Residue edits in a minibinder designed against a mycothiol-dependent enzyme

The target was an Actinomycetes mycothiol-dependent enzyme of the maleylpyruvate isomerase family.

Target sequence: MHDANSLGTTSRWLQESPRLPLEAVAADPDAPVWTGTGLQPARWWVRRLLHESVVHRVDAALALGVDHPIEPALAADGIAEWLGLLAARPDTAVPREGATMHLHATDEGLGAAGEWMIRGGASGIGWEQGHGTSDVAVRGAAADLFLALMRRIPGDDDRLVVAGEREHWTTWLANTAF

Starting sequence of the 74-residue minibinder: MSEKLKELLAENLEELMKDLKELLGDNVEFRMDEDGVIHVTLKNEDDEAVFRFKSIYEFAYFILNVMRDIIEGR

All structures and effects on binding described here were predicted by computation, and none was measured.

The first step combined A60→L, in the binder's second helix, with R74→P at its C-terminus, and the predicted effect was strongly negative. Binder A60 had rested against target L49, while R74 had sat near the like charge of target R12. The variant could not be placed reliably on the target. Leucine may have been too large for the space beside L49, but the two edits were not tested apart. The starting design remained the parent sequence.

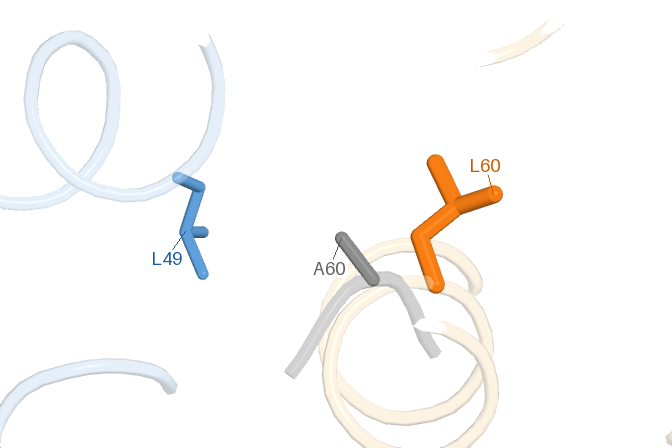
A60→L beside target L49, with the variant laid onto the earlier pose, the old side chain in gray, the new one in orange and the target residue in blue. Dashes in these pictures mark polar contacts in a single prediction; a bond that most other predictions lack is treated as absent in the text.

The pair M1→F and K43→L was expected to hurt. Binder position 1 made no stable contact as either residue, and leucine on the second strand gave up the lysine's glancing contact with target L7. Elsewhere, target R57 lost its hydrogen bond and packing with binder N12 and gained a salt bridge with binder D19. The contacts of the edited residues offered little explanation, and neither edit was kept.

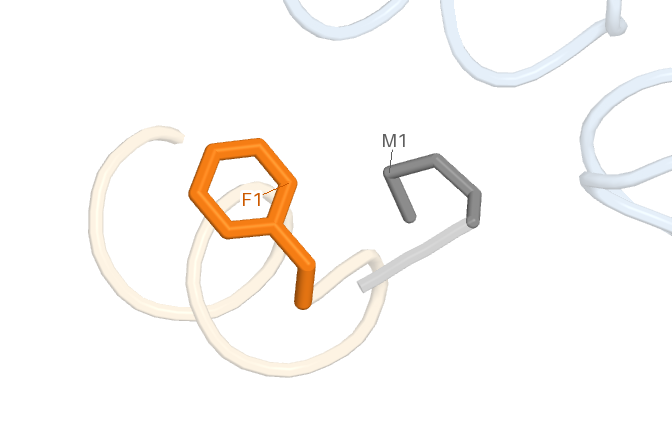
M1→F, with the old binder laid onto the new pose and no target residue near enough to be drawn.

L8→F, in the binder's first helix, was predicted to be severely damaging. Leucine had packed against target L50; phenylalanine kept that contact and also reached target L74. Farther away, binder L42 parted from target T10, and binder Y61 from target W13. The rigid ring may have disturbed the seating of the helix even while touching more of the target. The parent sequence was retained.

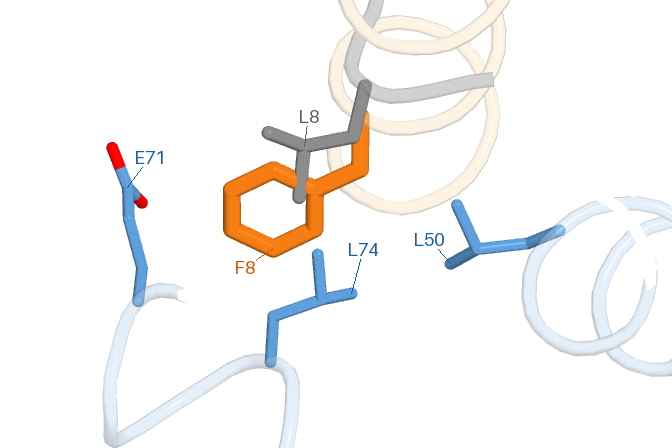
L8→F with target L50, E71 and L74.

When L8→F was paired with M1→S, the predicted effect was negative. Serine, like methionine, found no lasting partner on the target, and binder F8 touched only target L50. The binder shifted, and its Y61 lost contact with target W13 and S17. This again suggested that a ring fitted poorly at position 8, and both edits were discarded.

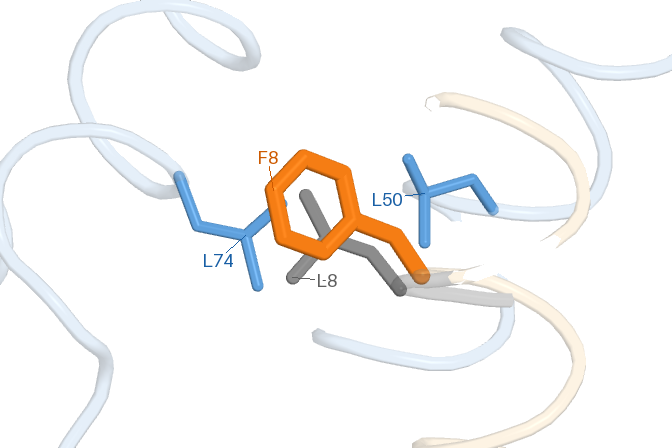
L8→F with target L50 and L74.

The next step, L9→V, was expected to hurt greatly. Binder L9 had lain against target L49, and with valine no dependable model of the complex emerged. Valine is shorter than leucine and, being branched close to the backbone, is less suited to a helix. Either property could have mattered, and the parent sequence kept its leucine.

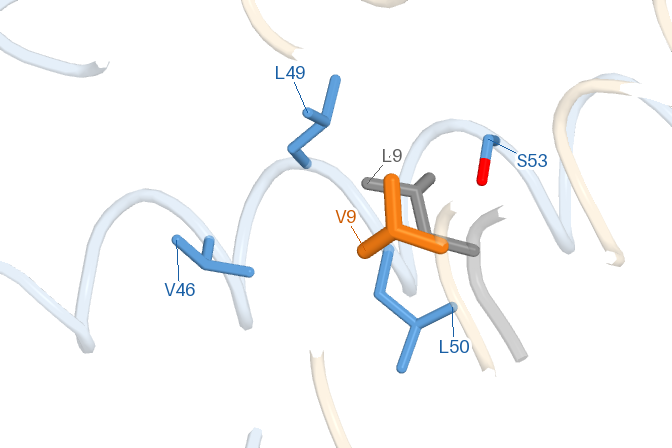
L9→V with target V46, L49, L50 and S53.

For L23→D, farther along the first helix, the predicted effect was strongly negative. Leucine had made a hydrophobic contact with target L64, whereas aspartate held no steady contact. The binder moved: its L5 and L9 gained contacts with target L50 and V46, respectively, but its D19 left target A60 and L64. A short, charged side chain probably could not hold this end of the helix on a nonpolar patch. The edit was dropped.

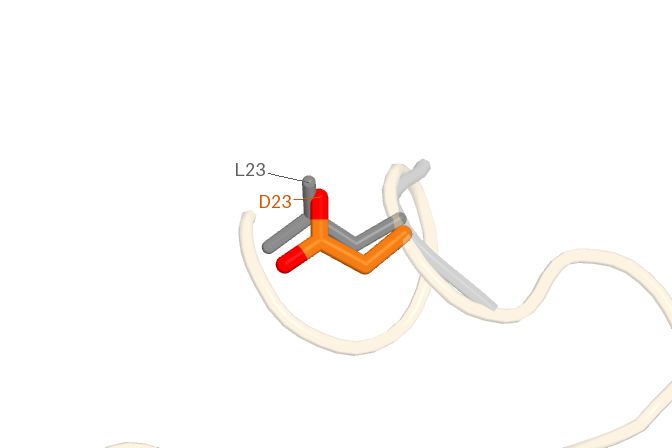
L23→D, with the old binder laid onto the new pose and no target residue within drawing distance.

F62→Y, in the second helix, was predicted to be damaging. Phenylalanine had packed against target T10 and W13, and tyrosine kept neither contact. Binder L16 also lost target H56 and R57, although binder L23 gained target A60 and A63. Since tyrosine differs only by a hydroxyl group, the site appeared to disfavor either its extra length or its polarity. Phenylalanine stayed.

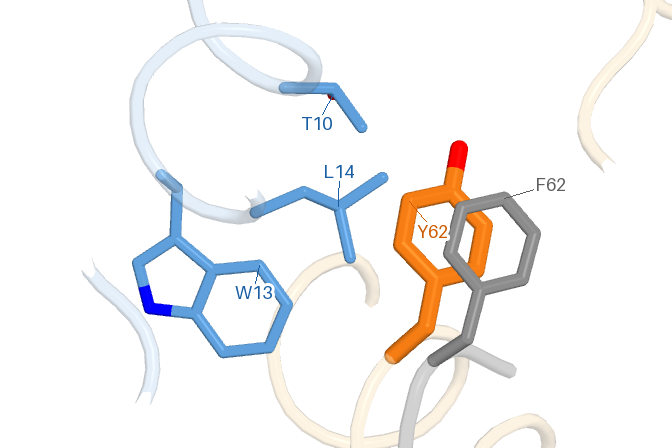
F62→Y with target T10, W13 and L14.

Together, L8→R and L16→A were expected to hurt substantially. Arginine preserved the contact with target L50 and added a salt bridge to target E71. Binder L16 had spanned target S53, H56 and R57, but alanine reached only R57. Lost packing in the middle of the helix may have outweighed the new charge pair, although neither edit was isolated. Neither was carried forward.

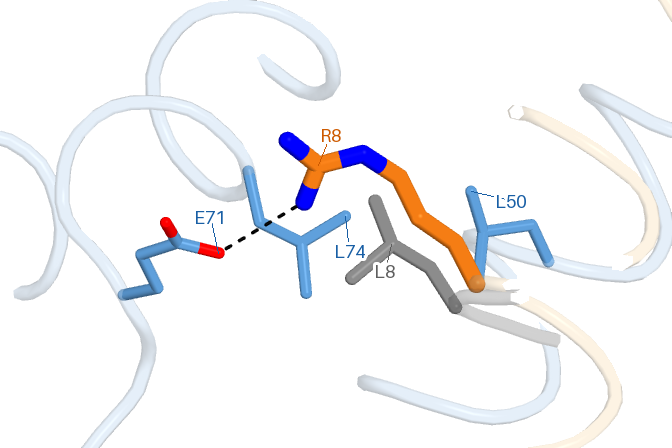
L8→R with target L50, E71 and L74.

The combination of D69→Q and R74→Y was predicted to be tolerated, with essentially no net change. Binder D69 had only grazed target T9, whereas glutamine formed a hydrogen bond to target T10. Tyrosine removed the positive charge near target R12 and lay against target A63. These apparently favorable contacts brought no computed advantage, perhaps because they lay at the margin of the interface, and the parent sequence stood.

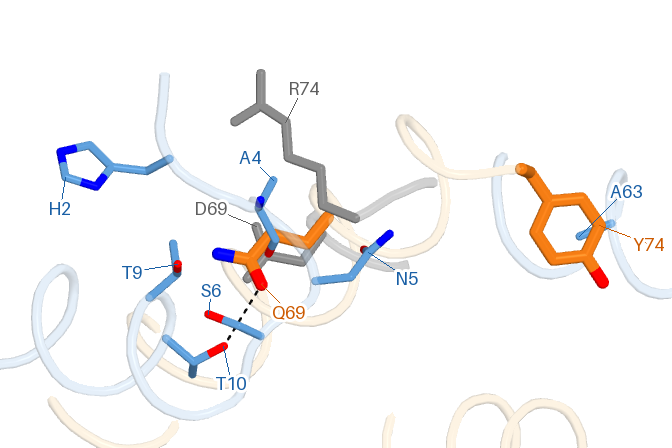
D69→Q and R74→Y with nearby target residues, including T9, T10 and A63.

E58→D with Y61→D, both in the second helix, had a strongly negative predicted effect. The shorter acid at position 58 still touched target L22 but lost the salt bridge to target R19, while also escaping the like charge of target E23. Binder Y61 had covered target W13, S17, P18, L22 and L49; aspartate merely brushed W13 and L49, and the binder shifted. Removing the ring from this broad, largely nonpolar surface seemed the likelier cause, though the paired edits left that open. Both were rejected.

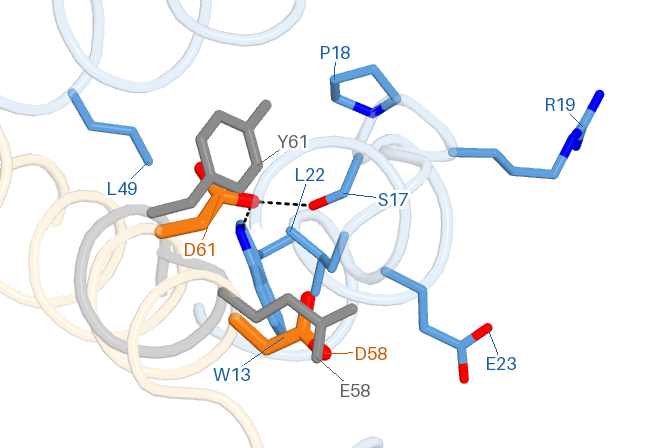
Y61→D and E58→D with target W13, S17, P18, R19, L22, E23 and L49.

F62→H was expected to hurt. Like tyrosine, histidine failed to maintain the packing of phenylalanine against target T10 and W13. The neighboring binder residues F51 and Y61 also lost their respective contacts with T10 and W13. Because a smaller ring and a larger one had both been unfavorable, their shared polarity was a more plausible explanation than size alone. The parent sequence was unchanged.

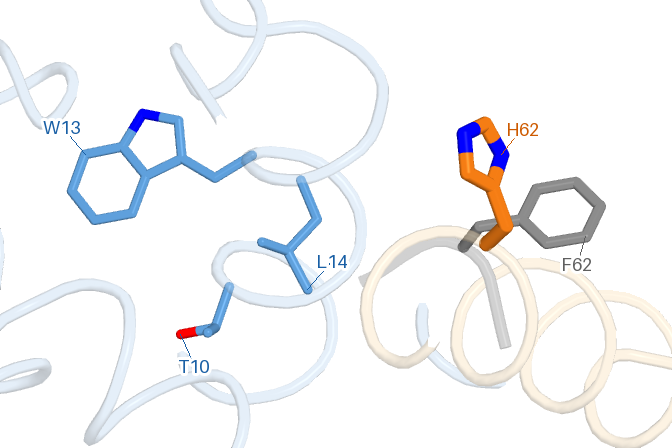
F62→H with target T10, W13 and L14.

L64→N, in the binder's second helix, was predicted to be advantageous. Leucine had sat among target L49, E52, S53 and H56, a mostly polar group. Asparagine stayed against E52, S53 and H56 and formed a hydrogen bond to the backbone of L49, so an amide of similar size probably matched the site better. Binder L23 also gained target A60, and binder V66 gained target W13. The contacts of binder L42 with target T10 and binder Y61 with target W13 disappeared, as they had with L8→F, suggesting that those losses alone had not explained the earlier result. This variant became the parent sequence.

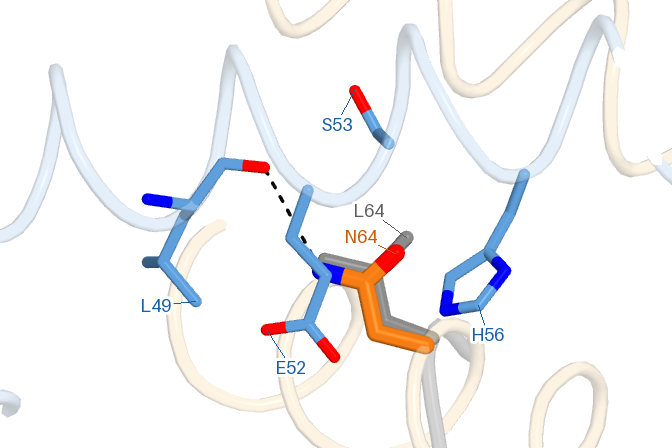
Binder L64→N with target L49, E52, S53 and H56.

On that background, L8→Q had a roughly neutral predicted effect. Glutamine lay against target L50 as leucine had, while binder E58 lost its salt bridge to target R19. Position 8 therefore did not seem to require a strictly hydrophobic residue, and a flexible side chain of moderate size may have fitted where bulkier ones did not. The edit was not adopted.

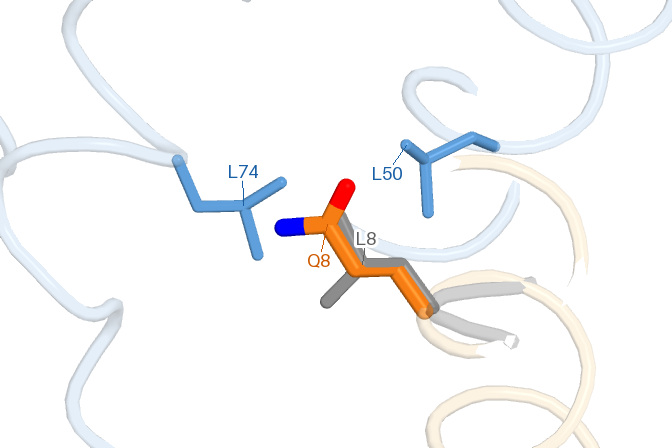
L8→Q with target L50 and L74.

N12→Q and I70→V, made together, were expected to help. In the first helix, binder N12 had packed against target R57 and hydrogen-bonded to it. The longer glutamine preserved both interactions and extended to target S53 and V54. Position 70 had no stable target contact before or after. Binder N64 gained a hydrogen bond to target S53, and binder R68 exchanged its salt bridge with target E52 for packing against target H56. The contacts pointed toward glutamine's added reach, but an indirect contribution from valine could not be excluded. Both edits entered the parent sequence.

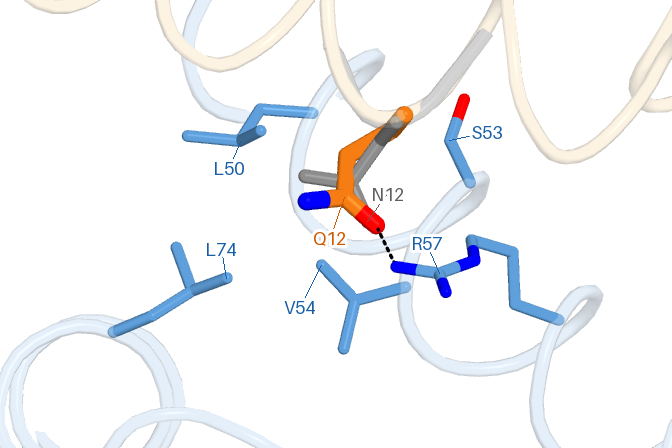
N12→Q with target L50, S53, V54, R57 and L74.

V66→L, in the second helix, was predicted to be tolerated without benefit. Valine had touched target W13, whereas leucine, despite its greater length, made no persistent contact. That interaction apparently contributed little, and valine was retained.

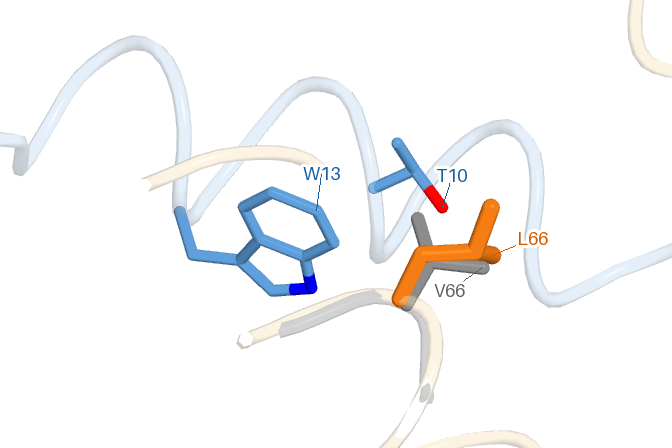
V66→L with target T10 and W13.

The best design overall carried N12→Q, L64→N and I70→V, and their combined predicted effect relative to the start was strongly positive. Its interface was modelled with confidence.

Final sequence: MSEKLKELLAEQLEELMKDLKELLGDNVEFRMDEDGVIHVTLKNEDDEAVFRFKSIYEFAYFINNVMRDVIEGR

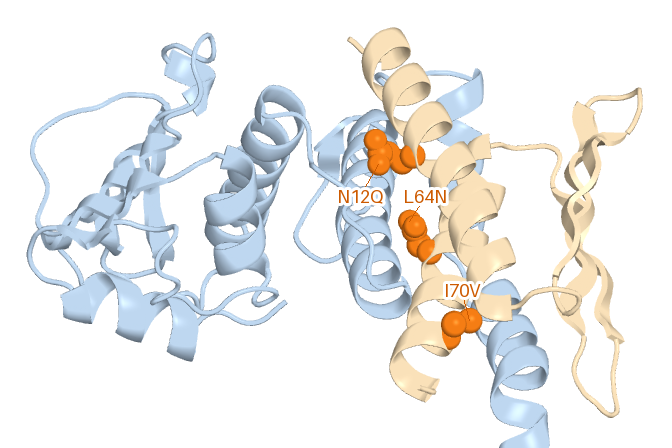
The whole final complex, with the target in pale blue, the binder in pale orange and side chains that differ from the start as orange spheres.

Taken together, the predictions favored a binder whose two helices covered the target's nonpolar patches and offered amides to the polar surface around target S53. On the first helix, they favored leucine at position 9 against target L49 and L50, and at position 23 against target L64. Leucine was probably also preferable at position 16, while position 8 accepted leucine or glutamine. On the second helix, they favored phenylalanine at position 62 against target T10 and W13 and, on the evidence of paired edits, a broad aromatic ring at position 61 and a small residue at position 60. The clearest isolated gain came from asparagine at binder position 64, which hydrogen-bonded to the target backbone. Glutamine at position 12, reaching target S53, V54 and R57, was favored in combination with V70.

The predictions argued against phenylalanine at binder position 8, valine at 9, aspartate at 23 and polar rings at 62, and less certainly against shortening the side chains at 16 and 61. They favored preserving the existing hydrophobic packing and placing hydrogen bonds within the central interface, since extra contacts near the binder's C-terminus brought no expected gain.